# Substitutions in a minibinder against ribosome-binding factor A

The target was ribosome-binding factor A from the Patescibacteria group.

Target sequence: MPYRLAKTNELIKQELGKIIFREEEFGQGILLTILDVKSSVNLRDAAITISVLPSLKGEEVLKQLTARIGFLQHQLNKTLNMHPVPRIRFVLNNTKETSQNLDILLNKLKSEDVHD

Starting minibinder: DLIDIRKNPELKEELEAYIEQNAEYVFQGEGPETEEEAEELIEKQVNKFRIALRDNLGVSEEETDEYADELEEKLREAAEQQ

A model of the two together, with the target as the first chain:
């Protein structure tokens, strides 16, 4: 049912966003945005697409969320009061500032490091 | 080297998405119980955002102020609705 999937995705995005905002810290000035939630048609699984700024911190944030996924899933299950609650997984969406950050890093290495 | 948000439309889009979503989550549901708590939450979020832009991304002070002011405005609007 398309409307059930859309409603479920919206509920997951809202509630998981609040849980992460309340329960997680990623370091000074690391910004996390939930871009999209897509549940499977049978509601067994949900992919949570996140954006991290700066993007070079993306893998660190993804690793933290994945390591805590059991806790986050438990909090989500308590909040949604639905059966089944989809099993969440996080997917990192690379931001375009990644190209700029790489260029900045490469320029820094050229000026400070003479390995080349 | 400073990142220029105005010359990076995809970064601008991501920052504006963050502003909108942050304002949505900070006061959604129960929210802060007092005006003092609401002000502290706003200050915390704006300060975090300034650090992200100025210190982590290397955005100029002028553009950092501009985007931080936008976040603060959205947060105050959200707080008034709760």
């Amino acid at each position: 049912m398309p409307y059930r999937l859309a409603k479920t995705n919206e509920l997951i995005k809202q509630e998981l966003g609040k849980i992460i905002f309340r329960e997680e810290e990623f370091g000074q000035g690391i910004l996390l945005t939930i871009l999209d939630v897509k549940s499977s048609v049978n509601l067994r699984d949900a992919a949570i697409t996140i954006s991290v700024l700066p993007s070079l911190k993306g893998e660190e944030v993804l690793k933290q969320l994945t390591a805590r996924i059991g806790f986050l899933q438990h909090q989500l299950n308590k909040t949604l009061n639905m059966h089944p609650v989809p099993r969440i997984r996080f997917v990192l969406n690379n931001t375009k500032e990644t190209s700029q950050n790489l260029d900045i890093l490469l320029n820094k290495l050229k000026s400070e490091d003479v390995h080349d | 080297d400073l990142i220029d948000i105005r010359k990076n439309p995809e970064l601008k889009e991501e920052l504006e998405a963050y502003i909108e979503q942050n304002a949505e989550y900070v006061f959604q549901g129960e929210g802060p119980e007092t005006e003092e708590e609401a002000e502290e939450l706003i200050e915390k979020q704006v300060n975090k955002f300034r650090i992200a832009l100025r210190d982590n991304l290397g955005v100029s002070e002028e553009e950092t102020d501009e985007y931080a002011d936008e976040l603060e405005e959205k947060l105050r609007e959200a707080a008034e609705q709760q």

Nothing was tested at the bench, so all structures and binding effects here are computed predictions.

## Asp1Ser/Ala52Tyr

In the Asp1Ser/Ala52Tyr variant, predicted recognition of the target was much poorer, and no reliable binding mode emerged. Binder Asp1 had only grazed target Ile104, whereas Ala52, in helix 2, had rested against target Gly29 and Leu31. A glycine lets a helix approach closely, so there may have been no room for a tyrosine ring.

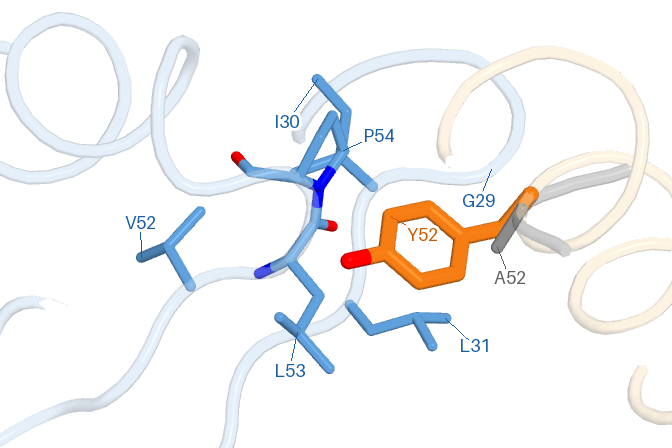
Ala52Tyr overlaid on the parent pose near target Gly29 and Leu31, with the old side chain gray, the new one orange and target residues blue. Throughout, dashed lines are the polar contacts of just the one model drawn; the description keeps to bonds found in a majority of the models.

## Leu11Lys/Leu15Ala

Leu11Lys/Leu15Ala made for a far worse predicted binder. Both leucines, a turn apart on binder helix 1, had packed against target Leu53, and neither replacement held a stable contact. Binder Lys48 gained a salt bridge to target Glu25 and binder Leu57 reached target Leu53, but these apparently could not replace the lost hydrophobic packing.

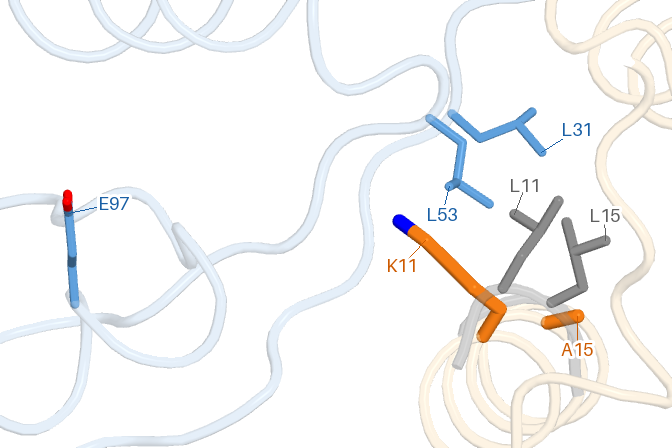
Leu11Lys/Leu15Ala with target Leu31, Leu53 and Glu97.

## Gln21Arg/Ala52Phe

Relative to the parent sequence, Gln21Arg/Ala52Phe greatly weakened the modelled association, leaving no dependable pose. Binder Gln21 had lain against target Thr33 and Ile34 and hydrogen-bonded to the latter's backbone. Arginine might have spoiled that geometry, or phenylalanine might have crowded target Gly29 and Leu31.

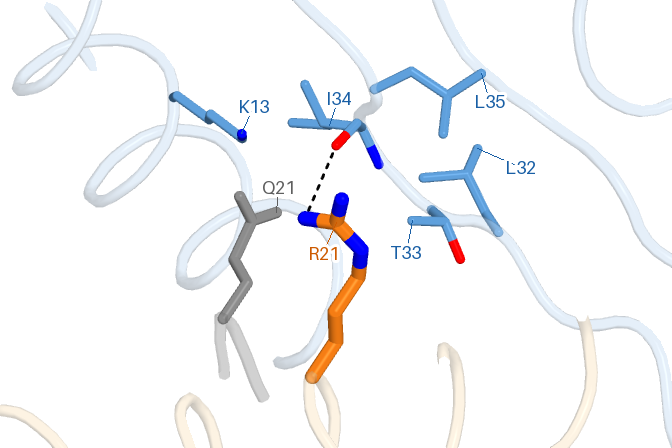
Gln21Arg beside target Lys13, Thr33 and Ile34.

## Glu10Leu/Leu11Tyr

Predicted recognition was poorer with Glu10Leu/Leu11Tyr. Binder Leu10 kept the contact with target Lys96 and added Gln100, while Tyr11 kept target Leu53 and added Ile104. However, the binder shifted, parting its Ile51 from target Gly29 and its Asn56 from target Pro54. The new contacts on helix 1 seemed to come at the expense of helix 2.

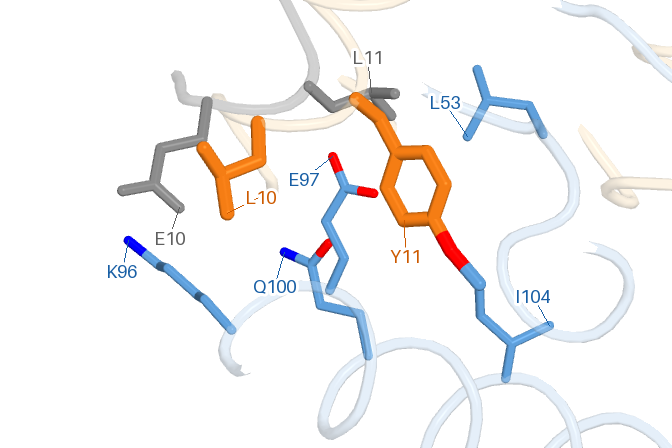
Glu10Leu/Leu11Tyr among target Leu53, Lys96, Gln100 and Ile104.

## Leu15Val/Ala52Glu

Leu15Val/Ala52Glu gave a much worse binder in the prediction, with no trustworthy placement on the target. Valine shortened a side chain that had reached target Leu53. Glutamate brought bulk and charge to the spot facing target Gly29 and Leu31, where a carboxylate would probably be poorly solvated.

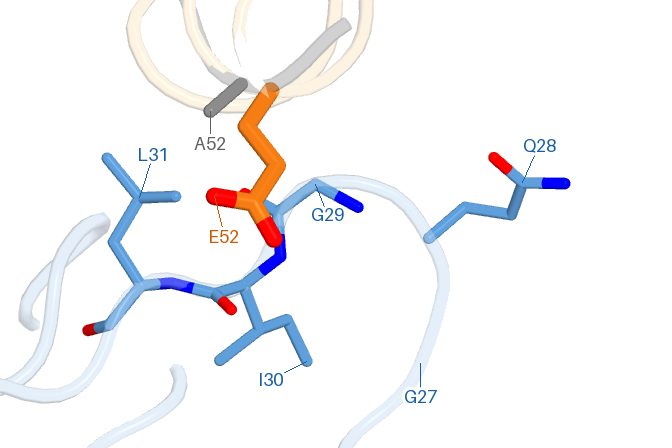
Ala52Glu superimposed on the parent pose near target Gln28, Gly29 and Leu31.

## Leu11Glu/Leu15Thr

Compared with the parent sequence, Leu11Glu/Leu15Thr weakened the predicted association. Where both leucines had packed against target Leu53, Thr15 now only brushed it, and Glu11 made just a marginal contact with target Gln100. Polar side chains were probably poor partners for this hydrophobic strand residue.

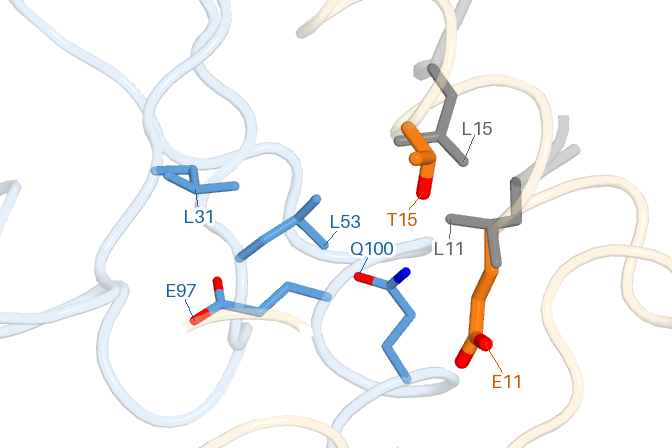
Leu11Glu/Leu15Thr near target Leu53 and Gln100.

## Tyr25Phe/Gln28Ala

In the Tyr25Phe/Gln28Ala variant, predicted recognition was better, and it became the parent sequence. Binder Phe25 still lay on the target helix at Gln14, Gly17 and Phe21, though no longer at Lys18, which Ala28 touched as glutamine had. Binder Glu24 gained a hydrogen bond to target Gln14. Dropping the hydroxyl may have seated the ring better, but the two substitutions were not separated.

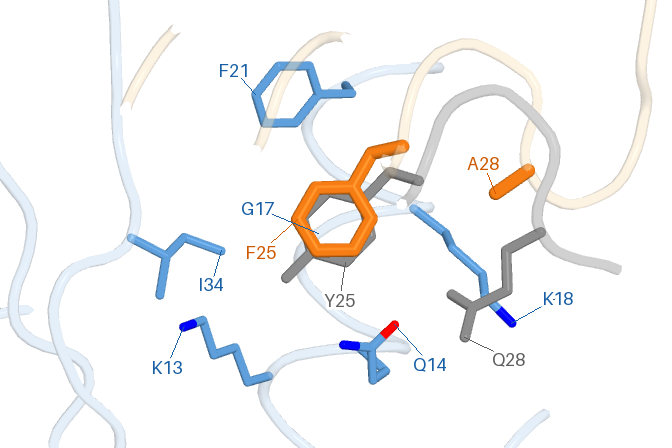
Tyr25Phe/Gln28Ala against target Gln14, Gly17, Lys18 and Phe21.

## Ile3Asp/Asn22Phe

Ile3Asp/Asn22Phe produced a far worse predicted binder. Neither side chain at binder position 3 held a lasting contact, and Phe22 touched target Phe21 as asparagine had. The pose moved, breaking the salt bridge from binder Lys44 to target Glu25 and separating binder Ile51 from target Gly29. The added ring may have wedged the partners apart.

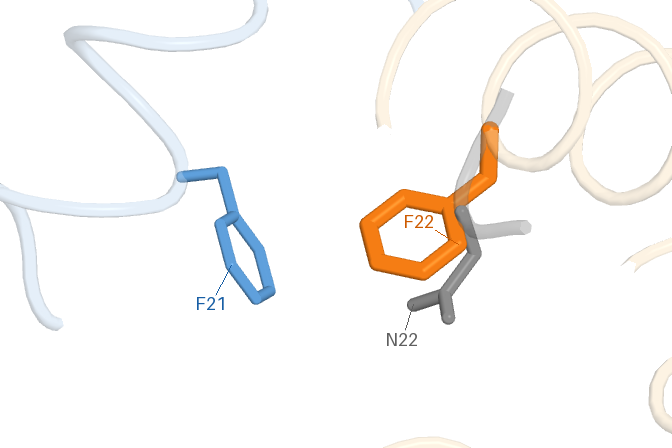
Asn22Phe next to target Phe21.

## Leu11Ile/Ala28Asp

Leu11Ile/Ala28Asp weakened the computed association relative to the parent sequence. Binder Asp28 added a salt bridge to target Lys18, which Phe25 also touched again, but Ile11 and Glu14 both lost target Leu53. Isoleucine branches closer to the backbone than leucine, so its shape may have cost more than an exposed ion pair returned.

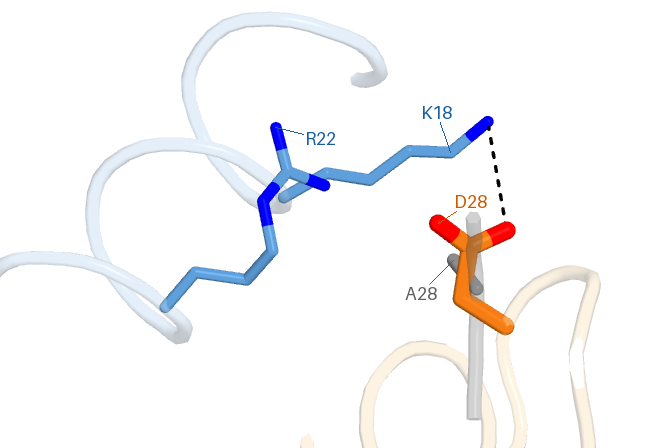
Ala28Asp with target Lys18 and Arg22.

## Leu2Ile/Gln21Lys

With Leu2Ile/Gln21Lys, modelled recognition was much poorer. Binder position 2 went from no stable contact to skimming target Asn107. Lys21 gave up glutamine's packing on target Phe21, Thr33 and Ile34 and its backbone hydrogen bond, and sat near target Lys13, where repulsion was likely. Binder Tyr18 also lost target Leu32, and new packing on target Lys18 and Phe21 did not compensate.

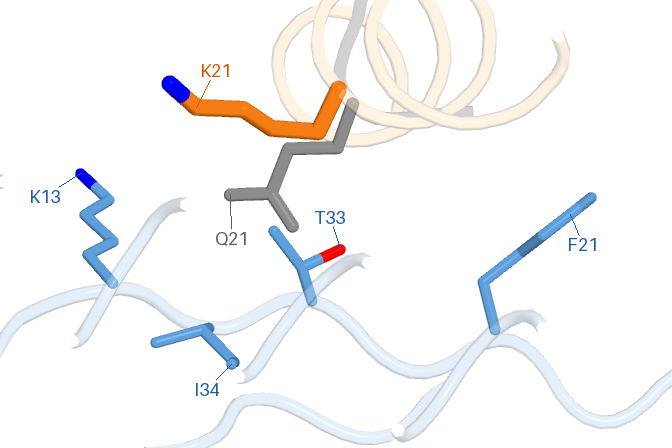
Gln21Lys near target Lys13, Phe21, Thr33 and Ile34.

## Leu15Tyr/Ala52Ile

Leu15Tyr/Ala52Ile was predicted to make a far worse binder, and no credible complex formed. Both substitutions enlarged binder side chains, one facing target Leu53 and the other target Gly29 and Leu31. Crowding at either was plausible, though position 52 was by now a recurring suspect.

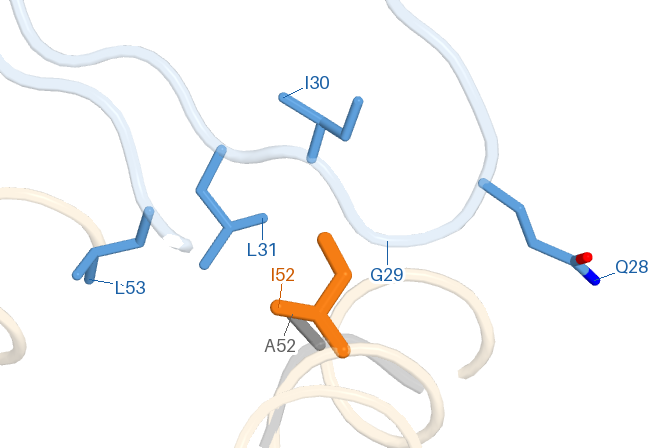
Ala52Ile laid over the parent pose beside target Gly29, Leu31 and Leu53.

## Asp1Met/Phe25Tyr

Against the parent sequence, Asp1Met/Phe25Tyr weakened the predicted association. Binder Met1 reached target Asn107, where aspartate had held no contact. Tyr25 kept target Gly17 and Phe21 but traded Gln14 for Lys18. Binder Glu24 lost its hydrogen bond to target Gln14, and Tyr18 lost target Leu32, suggesting that the restored hydroxyl disturbed helix 1.

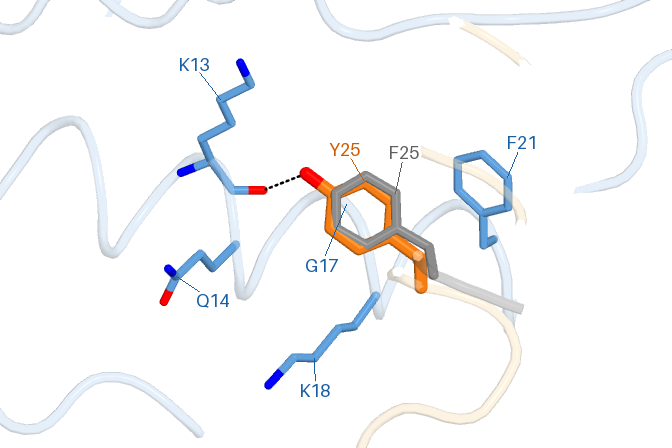
Phe25Tyr alongside target Gln14, Gly17, Lys18 and Phe21.

## Val26Ala/Glu30Asn

Predicted recognition improved in the Val26Ala/Glu30Asn variant, which became the new parent sequence. Binder Val26 had hardly reached target Phe21, yet the smaller alanine packed against it, as did binder Leu41 and Gln45. Phe25 regained target Lys18, while binder Gln21 lost its packing on target Thr33 and Ile34, and Asn22 left target Phe21.

Trimming the valine may have let the target's ring settle between the binder helices. A contribution from Asn30 could not be excluded, although it merely gave up a faint contact with target Arg22.

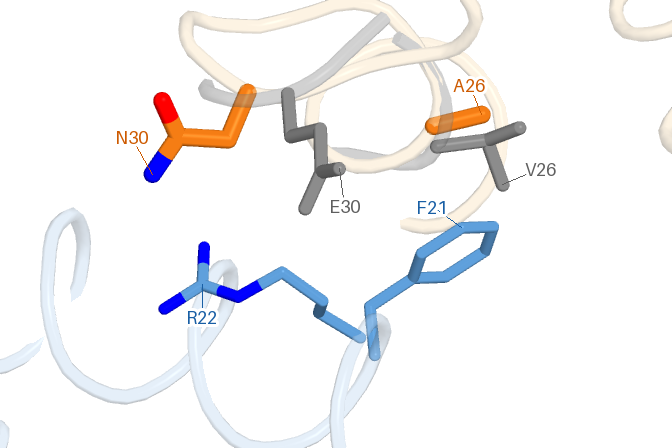
Val26Ala/Glu30Asn with target Phe21 and Arg22.

## Ala28Ile/Gln45Arg

Ala28Ile/Gln45Arg made for a worse binder in the model. Ile28 kept target Lys18 and added a backbone hydrogen bond to target Arg22, while Arg45 swapped packing on target Phe21 for a bond to its backbone. Binder Ala26 and Leu41 lost that ring, and Glu24 lost target Gln14. Binder Tyr18 and Gln21 picked up the ring and Leu15 gained target Leu53, but the earlier arrangement apparently fitted better.

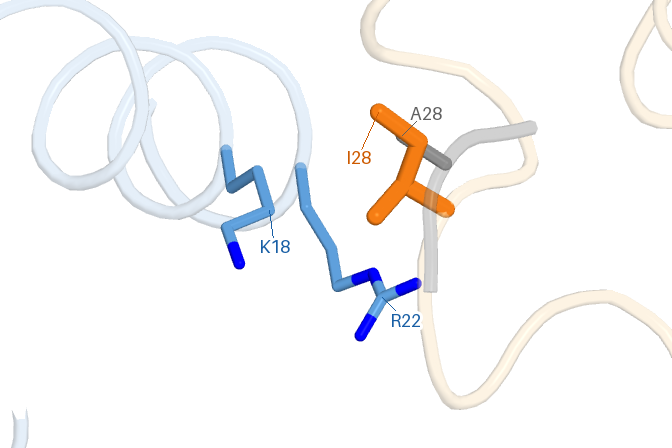
Ala28Ile beside target Lys18 and Arg22.

## Glu14Arg/Leu15Ile

Glu14Arg/Leu15Ile left the predicted association essentially unaltered, and the parent sequence was retained. Binder Arg14 preserved the hydrogen bond to target Ser51, added one to the backbone of target Val52, and packed on target Leu53 instead of Lys96. Ile15, like leucine in this parent, only grazed the target, which may explain why it was tolerated.

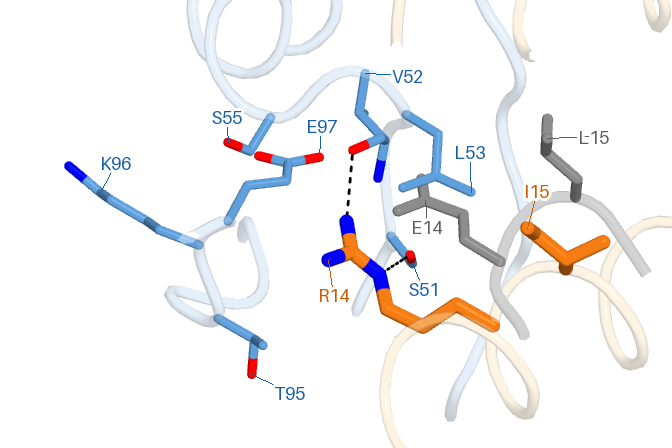
Glu14Arg/Leu15Ile near target Ser51, Val52, Leu53 and Lys96.

## Glu14Lys/Leu53Ala

In the Glu14Lys/Leu53Ala variant, predicted recognition was intact but no better, so the parent sequence stayed. Binder Lys14 exchanged target Ser51 and Lys96 for packing on target Leu53 and a hydrogen bond to the backbone of target Thr95. The binder's own position 53 had no lasting target contact either way. Long, flexible side chains at position 14 seemed able to find comparable partners whatever their charge.

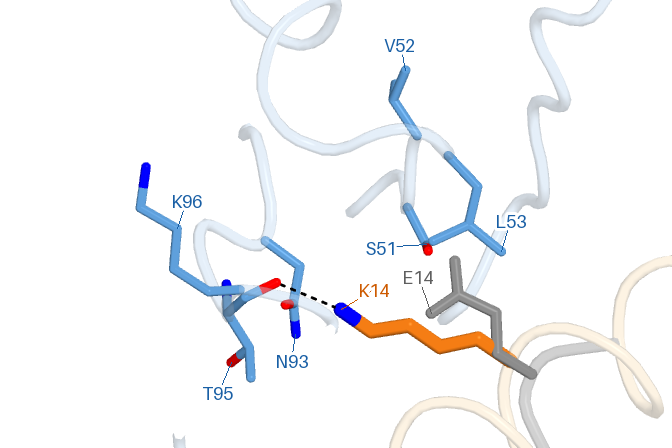
Glu14Lys among target Ser51, Leu53, Thr95 and Lys96.

## Phe25Lys/Ala52Val

Phe25Lys/Ala52Val yielded a much worse predicted binder with no well-defined pose. Lysine replaced the ring covering target Gln14, Gly17, Lys18 and Phe21, putting positive charge by an already basic helix. Valine added branching opposite target Gly29 and Leu31. Either could have been enough.

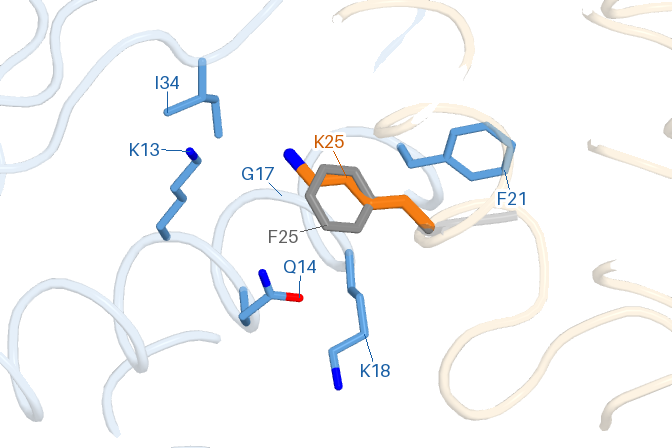
Phe25Lys overlaid on the parent pose near target Gln14, Gly17, Lys18 and Phe21.

## Tyr18Ser/Phe25Tyr

Relative to the parent sequence, Tyr18Ser/Phe25Tyr sharply weakened the expected association. Binder Tyr18 had covered target Leu31 and Leu32, whereas serine scarcely reached target Leu31 and Thr33. Tyr25 again lost target Gln14, as did binder Glu24. The drop exceeded that with Asp1Met/Phe25Tyr, hinting that the ring at position 18 mattered, though the parents differed.

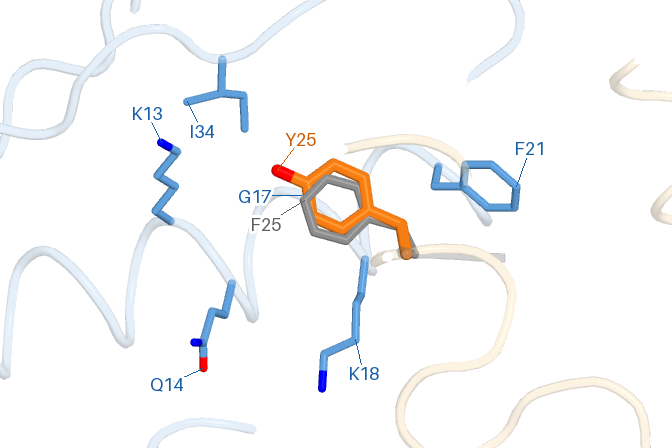
Phe25Tyr with target Gln14, Gly17, Lys18 and Phe21.

## The resulting design

The best design carried Tyr25Phe/Val26Ala/Gln28Ala/Glu30Asn. It was predicted to bind far better than the starting sequence, and its interface was modelled with confidence.

Final sequence: DLIDIRKNPELKEELEAYIEQNAEFAFAGNGPETEEEAEELIEKQVNKFRIALRDNLGVSEEETDEYADELEEKLREAAEQQ

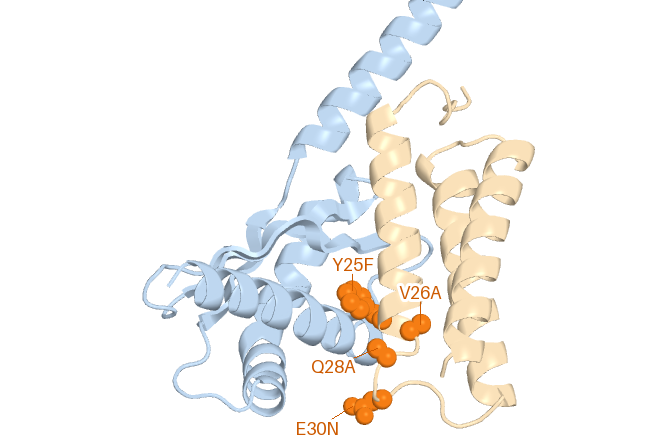
The final complex, with the target pale blue, the binder pale orange and the side chains that differ from the start as orange spheres.

## What this target wants from a binder

Because every substitution came paired with another, these preferences are inferences. Along the target helix from Gln14 to Phe21, the predictions favored phenylalanine at binder position 25, with Glu24 hydrogen-bonding to target Gln14. They also favored alanine at binder positions 26 and 28, with Leu41 and Gln45 helping to surround target Phe21 and Lys44 pairing with target Glu25.

On the target's strands, the favored binder residues were Leu11 against Leu53, Tyr18 over Leu31 and Leu32, and a neutral Gln21 bonding to the Ile34 backbone. Binder position 15 did best with leucine or isoleucine, while position 14 accepted long side chains of either charge.

Binder helix 2 lay close against the target's Gln28 to Leu31 stretch, using Lys48, Phe49, Ile51, Ala52 and Asn56. Every variant that enlarged Ala52 lost a reliable pose, making that the clearest thing to avoid. The predictions also disfavored variants with positive charge at binder position 21 or 25, a ring at 22, or any tested replacement for Leu11. Extra hydrogen bonds and salt bridges did not pay off when existing packing was lost.